# Fitting an antibody to a phage tail assembly protein

How can antibody loops grip a mostly helical surface where nonpolar side chains lie among charged ones? Burying the former sheds water favorably, while burying the latter calls for polar partners.

The target, a Pannonibacter phage tail assembly protein or one domain of it: MTDTAETAASGETLTHGLIVPITVDGKAVTHLTLTEPDVAGMLAAATIGGGDAAREMAAQHAVACGLSFPDFMKIKARDMSVIMKLCQRWFGAGNGSGSGS

The starting antibody Fv: VH: EVQLVESGGGLVQPGGSLRLSCVASGLTFDKYAMSWVRQAPGKGLEWVSAISGIDGSTYYSDSVKGRFTISRDSSMNTLYLQMDSLRVEDTAVYFCARHGEYYDDSSGYSSTYLDYWGQGTLVTVSS VL: QSVVTQPPSVSAAPGQKVTISCSGGSFLKYQGYVSWYQQLPGTAPKLLIYDSNKRPSGIPDRFSGSKSGTSATLDITGLQTGDEADYYCGTRLSFNTPWVFGGGTKLTVL

Backbone model:
């Protein structure tokens, strides 16, 4: 009941257990909650990217993870691979996944 | 003793040019980003331009892009701002400032804040 | 216009506490770190707080900063008349160097 209500109220969320925990504000973070970015988050990511496509892509994933960009930059490559795969459901058209390309 | 000293301000007509200098002593620009920040009379701080400590890339606010050119000479520990096509709204005190942490290639990210500031030099654009 | 905003003024009596906000919405939430600058009348700005909550050497601990979600705050306790100044928050506009300031907050100590 409570878990179902939380999922229904917040829309789709995904959880990723970090292979390598990171430190955010002096506290260990072992799990990330991923949510679909809203337009405000995507605009923030575009500004942070500053015209660099790779930085903007990283910032978009930081938004999806609910992390500031500096904290997201602590993520290790193994975890980044999983995060990108999970986020394909929201960013997939630009990643060349499956449909008509 | 750490100092940043700006010079080159003065009175100039609209459409004119000035070159500002900022000389550092007791600190270096090596691997540090540097900025120009201005303050119009009675107004707040406005970032104008920066030059990267990593590769010398330059950045400009939209209000000055195409008219101002930032550069530096690391051997002389001097930062420059060439200001062309000056407008009345460019009237301000211009400060140079150093970004506090230099870029560390191993982390790929640097924290940034403006840790040292000069005293400022006044630029007045008036006909 | 600025991506971060501050109240234009705050005031309190000597010995009191004041809080100055720096609000940036989603941008500030995802940009991360904020720094604070004090500008005493007729002087250049001085770094007061960096990395949102750290003090450079020589800054007394009655100045403190924090960042939560879409805003950052500067707290000043034990106000002194010498604290009358303009206070600015600043943050990186993008990864590679462009910078932005809030509009500034004038602190009056009554």
């Amino acid at each position: 009941m409570t878990d179902t209500a939380e999922t229904a109220a917040s829309g789709e969320t995904l959880t990723h257990g970090l292979i390598v925990p990171i430190t955010v504000d002096g506290k260990a973070v072992t799990h990330l909650t991923l949510t679909e970015p809203d337009v405000a988050g995507m605009l923030a990511a575009a500004t942070i990217g500053g015209g660099d496509a790779a930085r903007e892509m990283a910032a978009q994933h930081a938004v999806a993870c609910g992390l500031s960009f500096p904290d997201f930059m602590k993520i290790k490559a193994r975890d980044m691979s999983v995060i990108m795969k999970l986020c394909q459901r929201w960013f997939g058209a630009g990643n060349g996944s499956g449909s008509g390309s | 003793e750490v100092q940043l000293v700006e010079s080159g301000g003065g009175l100039v007509q609209p459409g004119g040019s000035l070159r500002l200098s900022c000389v550092a002593s007791g600190l270096t620009f090596d691997k540090y980003a540097m900025s120009w920040v201005r303050q119009a009379p009675g107004k707040g701080l406005e970032w104008v331009s920066a030059i990267s400590g990593i590769d010398g890339s330059t950045y400009y606010s939209d209000s000055v892009k195409g008219r101002f050119t930032i550069s530096r000479d690391s051997s002389m520990n001097t930062l420059y701002l060439q200001m062309d096509s000056l407008r009345v709204e460019d009237t301000a005190v211009y400060f140079c400032a150093r970004h506090g942490e230099y870029y560390d290639d191993s982390s790929g990210y640097s924290s940034t804040y403006l840790d040292y500031w000069g005293q400022g030099t006044l630029v007045t654009v008036s006909s | 216009q600025s991506v971060v905003t501050q109240p234009p003024s705050v005031s309190a009596a000597p010995g009191q506490k004041v809080t100055i906000s720096c609000s940036g919405g989603s941008f500030l939430k995802y940009q991360g770190y904020v720094s604070w600058y004090q500008q005493l009348p007729g002087t250049a700005p001085k770094l007061l707080i960096y990395d949102s909550n750290k003090r450079p050497s020589g800054i007394p601990d009655r100045f403190s900063g924090s960042k939560s979600g879409t805003s950052a705050t500067l707290d000043i306790t034990g106000l002194q008349t010498g604290d009358e100044a303009d206070y600015y928050c600043g943050t990186r506009l993008s990864f590679n160097t462009p910078w932005v300031f809030g509009g500034g907050t004038k602190l009056t100590v009554l």

All structures and outcomes here are computed rather than measured. Numbering is sequential along each chain, and residues without a heavy-chain or light-chain label are the target's.

## Mutant 1

Q: The starting design has no reliable pose. What happens with glycine in place of light-chain Gln31 and glutamine in place of light-chain Asn96?

A: The mutant is predicted to bind more tightly and becomes the current lead. Light-chain Gly31 grazes Ile48, Ser68, Phe69 and Pro70, while light-chain Gln96 packs against Gly50. Glycine may allow a closer approach, but either edit could be responsible.

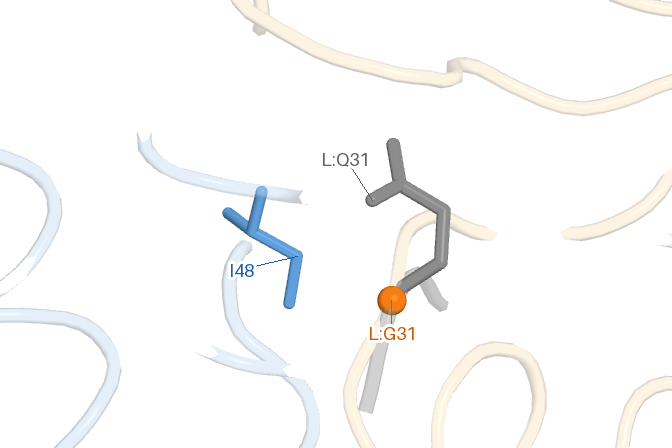
Light-chain Gln31 to glycine near Ile48, with old side chains gray, new ones orange and target residues blue. Throughout, dashed lines are the polar contacts of just the one model drawn; the text follows the consensus of the predictions, so the two can differ.

## Mutant 2

Q: Light-chain Phe95 contacts Arg55 and Phe69, light-chain Gln96 contacts Gly50, and heavy-chain Tyr102 has no steady partner. What if they become alanine, lysine and aspartate, respectively?

A: Predicted binding is weaker. The alanine only brushes Thr47, Ile48 and Gly50, and neither charged residue finds a partner. Lost packing is a plausible cause.

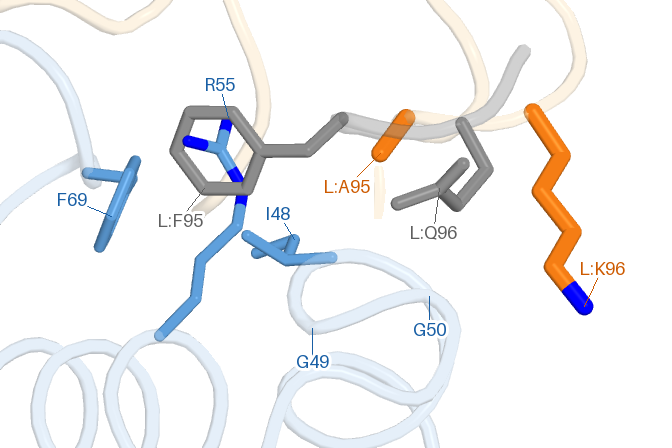
Light-chain Phe95 to alanine and Gln96 to lysine, with Ile48, Gly50, Arg55 and Phe69.

## Mutant 3

Q: Light-chain Tyr30 rests on Val63 and Gly66 and hydrogen-bonds to Phe69, backbone to backbone. What about phenylalanine there, with tyrosine in place of light-chain Gln96, beside Gly50?

A: Expected affinity falls sharply, and no reliable pose remains. Either the missing hydroxyl or the added bulk could be responsible.

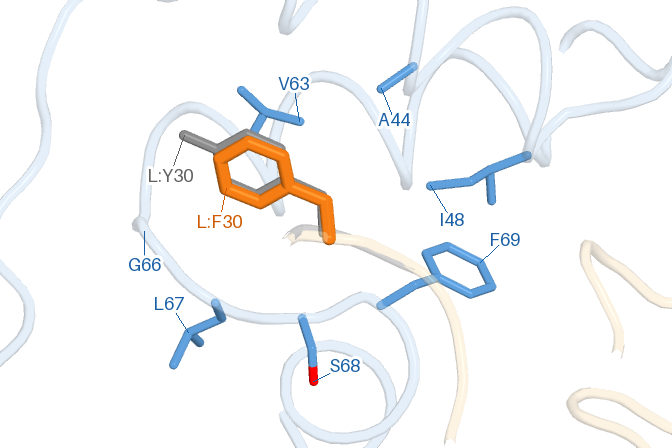
Light-chain Tyr30 to phenylalanine, with Val63, Gly66 and Phe69.

## Mutant 4

Q: Light-chain Phe27 packs against Thr47 and Ile48, light-chain Gly31 grazes the surface, and light-chain Tyr33 contacts Pro70 and hydrogen-bonds to Asp71. How do tyrosine, leucine and asparagine fare in their respective places?

A: The combination is predicted to be strongly deleterious, leaving the pose uncertain. Leucine may crowd a close approach, and asparagine may fall short of Asp71.

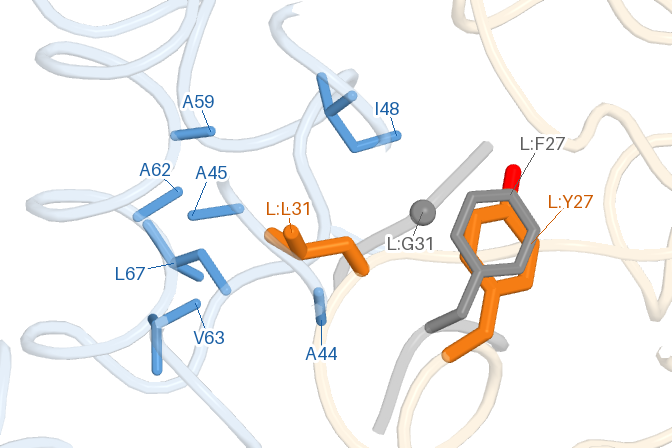
Light-chain Gly31 to leucine and Phe27 to tyrosine, with Ala44, Ile48 and Val63.

## Mutant 5

Q: What follows from valine in place of light-chain Tyr33, which meets Pro70 and Asp71, and glutamine in place of light-chain Phe95, which meets Arg55 and Phe69?

A: Much weaker binding is predicted, without a credible pose. Both rings disappear and valine's side chain cannot hydrogen-bond, so several losses may add up.

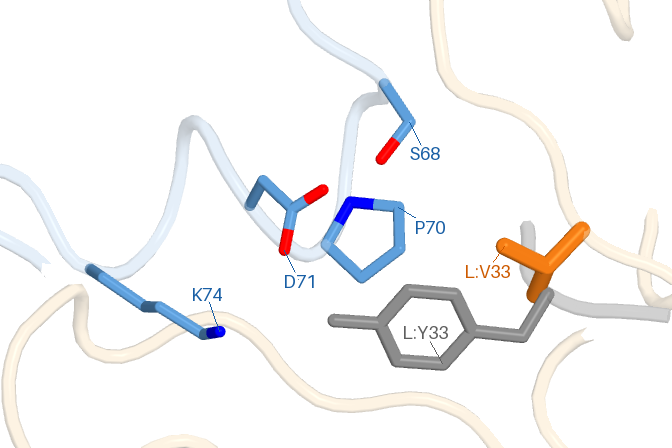
Light-chain Tyr33 to valine, overlaid on the lead's pose near Pro70, Asp71 and Lys74.

## Mutant 6

Q: Heavy-chain Ser110 makes no steady contact. What does alanine do in its place?

A: It is expected to enhance affinity and joins the current lead. Alanine packs against Pro70, and light-chain Phe95 gains contact with Ile48. A methyl group probably suits proline's nonpolar ring better than a hydroxyl does.

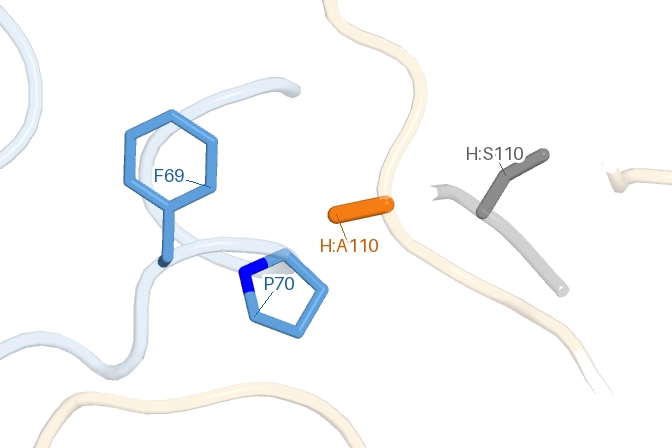
Heavy-chain Ser110 to alanine, with Phe69 and Pro70.

## Mutant 7

Q: Light-chain Thr97 also lacks a steady partner. What about valine in its place?

A: The edit is predicted to be strongly deleterious. Valine finds no partner either, and light-chain Phe95 loses its packing against Ile48. Direct contacts do not explain this, though threonine's hydroxyl may support the loop's shape.

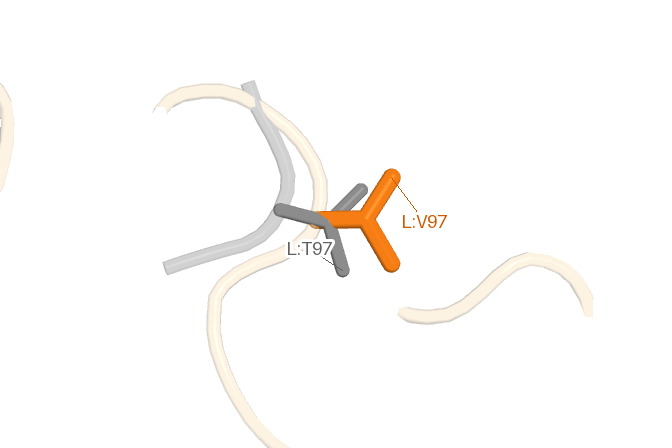
Light-chain Thr97 to valine, with no target residue close enough to draw.

## Mutant 8

Q: Light-chain Tyr30 meets Val63, Gly66 and Phe69; light-chain Tyr33 meets Pro70 and Asp71; light-chain Phe95 meets Ile48, Arg55 and Phe69. What if they become arginine, lysine and tyrosine, respectively?

A: Predicted affinity drops steeply, and the pose becomes unreliable. Flexible, charged side chains may substitute poorly for packed rings, though no edit is isolated.

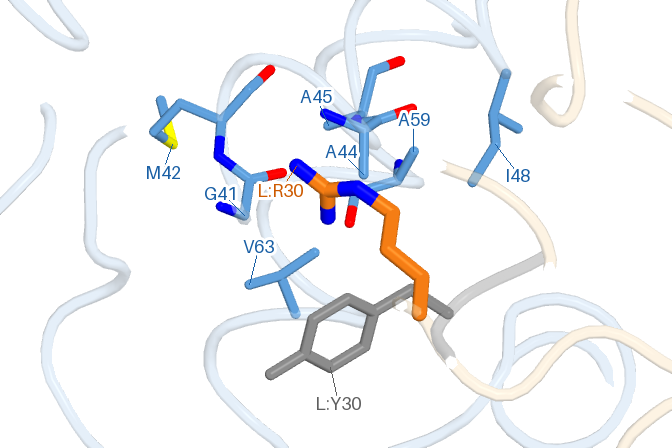
Light-chain Tyr30 to arginine, overlaid on the lead's pose near Gly41, Ala44 and Val63.

## Mutant 9

Q: Light-chain Phe95 packs against Ile48, Arg55 and Phe69, and its backbone hydrogen-bonds to that of Ile48. What does alanine alone do here?

A: The mutant is predicted to bind far more weakly, with no dependable pose. A methyl group presumably cannot fill the ring's space.

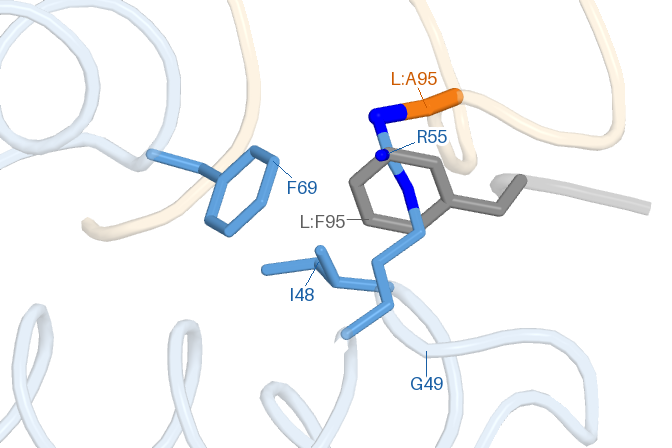
Light-chain Phe95 to alanine, with Ile48, Arg55 and Phe69.

## Mutant 10

Q: What about tyrosine alone in place of light-chain Gln96, which lies against Gly50?

A: This is expected to reduce affinity greatly, and no convincing pose emerges. A rigid ring may fit poorly against this loop, which could also account for mutant 3.

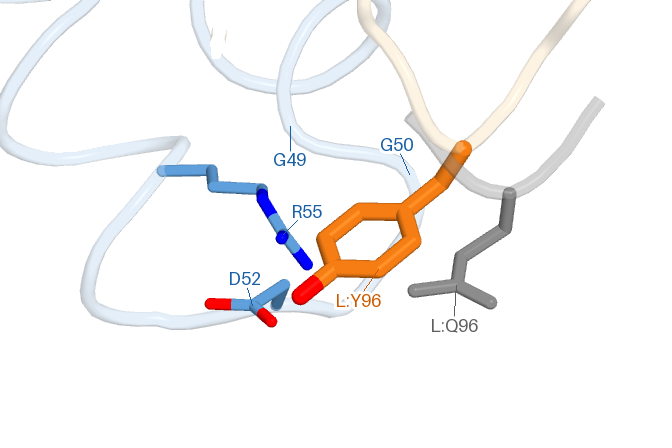
Light-chain Gln96 to tyrosine, overlaid on the lead's pose near Gly50, Asp52 and Arg55.

## Mutant 11

Q: Consider glycine in place of heavy-chain Asp55, glutamate in place of heavy-chain Tyr102 and tryptophan in place of light-chain Arg92. With none of the originals in steady contact, what changes?

A: Tighter binding is predicted, and all three edits enter the current lead. Tryptophan packs against Ile48 and Phe69, light-chain Phe27 shifts from Ile48 to Ala44, and light-chain Ser94 reaches Thr47. The heavy-chain positions still lack partners, so nonpolar burial by tryptophan is the likeliest explanation, though it is not tested alone.

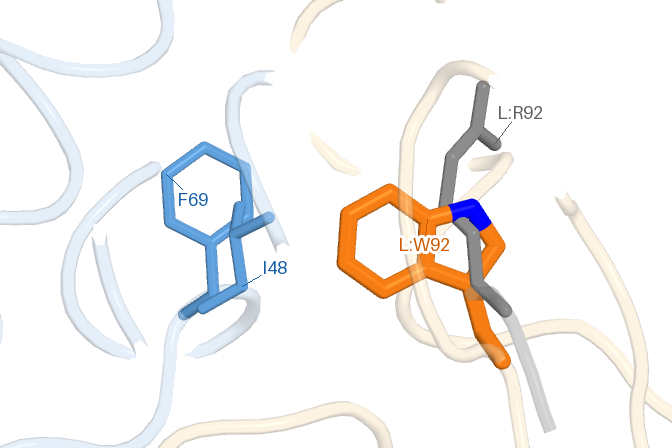
Light-chain Arg92 to tryptophan, with Ile48 and Phe69.

## Mutant 12

Q: Light-chain Ser52 has no steady contact. What does asparagine in its place bring?

A: The edit is predicted to be beneficial and is carried forward. Asparagine hydrogen-bonds to Asp25, while light-chain Asn53 gives up its own bond there. The exchange may offer better geometry, but contacts alone do not settle this.

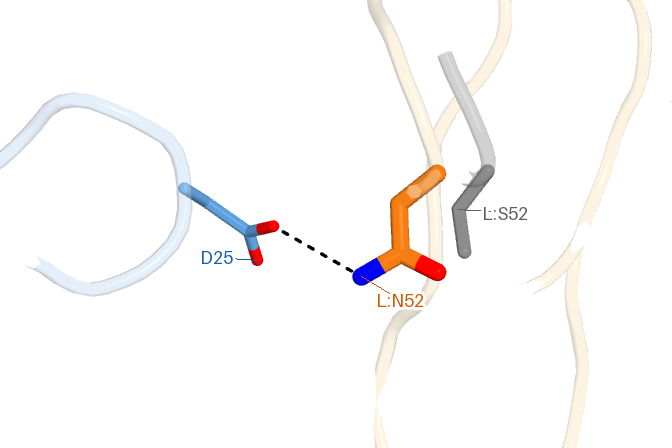
Light-chain Ser52 to asparagine, with Asp25.

## Mutant 13

Q: Light-chain Leu93 packs against Thr47, and light-chain Phe95 against Ile48, Arg55 and Phe69. How do glycine and alanine fare in their respective places?

A: Expected affinity is much lower. Glycine merely skims Thr47, and alanine keeps only Arg55. Light-chain Phe27 loses Ala44 and light-chain Asn52 loses Asp25, suggesting that the smaller residues loosen the wider interface.

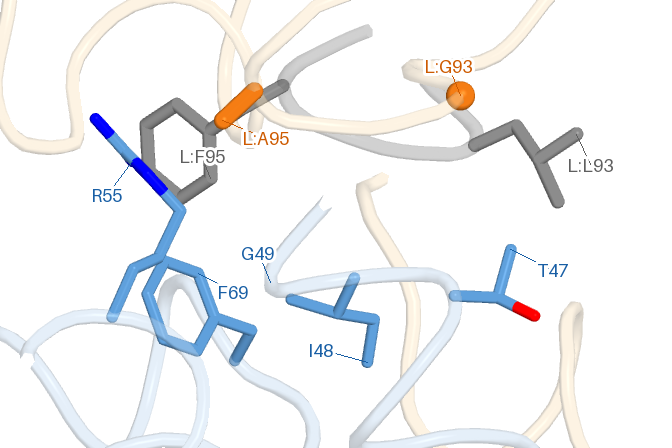
Light-chain Phe95 to alanine and Leu93 to glycine, with Thr47, Ile48, Arg55 and Phe69.

## Mutant 14

Q: What about leucine in place of light-chain Phe95, amid Ile48, Arg55 and Phe69?

A: The model predicts far weaker binding. Leucine retains only Arg55, the backbone hydrogen bond disappears, and light-chain Ser94 loses Ile48. Nonpolar character seems insufficient without the ring's size and flatness.

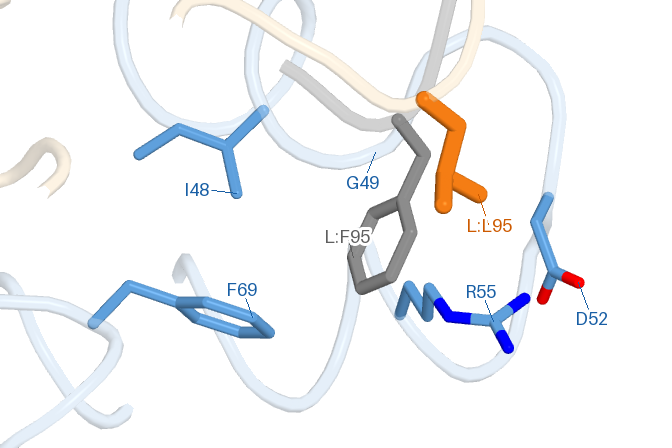
Light-chain Phe95 to leucine, with Ile48, Arg55 and Phe69.

## Mutant 15

Q: Light-chain Phe27 contacts Ala44 and Thr47, light-chain Phe95 contacts Ile48, Arg55 and Phe69, and light-chain Tyr33 meets Pro70 while hydrogen-bonding to Asp71 and Lys74. What if both phenylalanines become tyrosine and the tyrosine becomes glutamine?

A: Together they are predicted to be highly deleterious, leaving no trustworthy pose. The new hydroxyls may be costly to bury, or glutamine may fail to reproduce tyrosine's contacts.

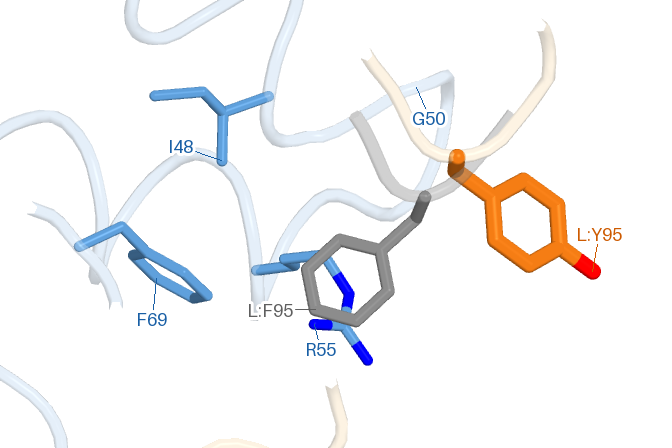
Light-chain Phe95 to tyrosine, with Ile48, Arg55 and Phe69.

## Mutant 16

Q: Heavy-chain Ser106 lacks a partner, heavy-chain Ser107 brushes Met73, and light-chain Phe95 sits against Ile48, Arg55 and Phe69. What do proline, aspartate and alanine do in their respective places?

A: They are expected to reduce affinity substantially. Aspartate forms a salt bridge with Arg55, which light-chain Trp92 also reaches, while proline finds no partner. Alanine only grazes Ile48, Gly49 and Arg55, and light-chain Ser94 loses Ile48. The salt bridge apparently cannot offset the missing ring.

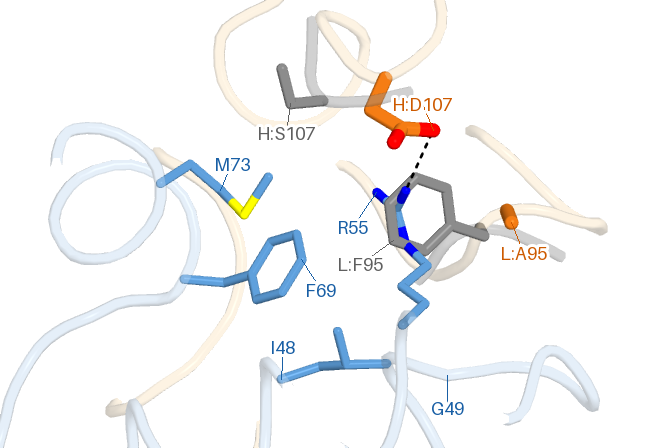
Light-chain Phe95 to alanine and heavy-chain Ser107 to aspartate, with Ile48, Arg55, Phe69 and Met73.

## What this target wants

The best design is mutant 12, with a confident pose and far tighter predicted binding than the start: VH: EVQLVESGGGLVQPGGSLRLSCVASGLTFDKYAMSWVRQAPGKGLEWVSAISGIGGSTYYSDSVKGRFTISRDSSMNTLYLQMDSLRVEDTAVYFCARHGEEYDDSSGYASTYLDYWGQGTLVTVSS VL: QSVVTQPPSVSAAPGQKVTISCSGGSFLKYGGYVSWYQQLPGTAPKLLIYDNNKRPSGIPDRFSGSKSGTSATLDITGLQTGDEADYYCGTWLSFQTPWVFGGGTKLTVL

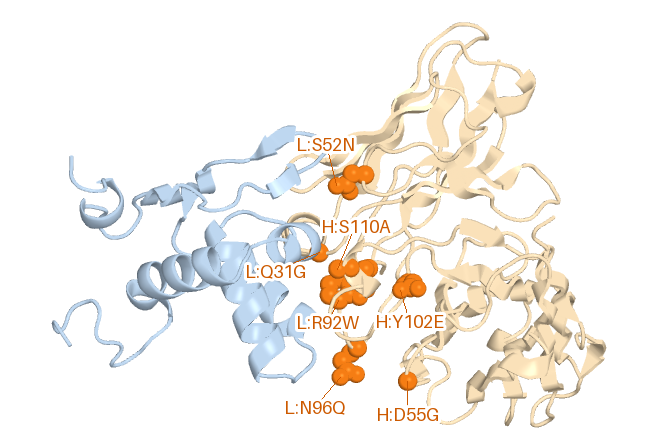
The final complex, target pale blue and binder pale orange, with side chains changed from the start as orange spheres.

The predictions favor an interface carried by light-chain aromatics: Phe95 and Trp92 around Ile48 and Phe69, Phe27 on Ala44 and Thr47, Tyr30 on Gly41, Val63 and Gly66, and Tyr33 pairing its ring with Pro70 and its polar group with Asp71 and Lys74. Evidence is strongest for light-chain Phe95, since the others change only in combinations.

Around them, the model favors small residues at light-chain 31 and heavy-chain 110, leucine at light-chain 93 against Thr47, and asparagine at light-chain 52 for Asp25. It disfavors shrinking light-chain Phe95, putting tyrosine at light-chain 96, and exchanging light-chain Thr97 for valine, even though that threonine makes no steady contact with the target.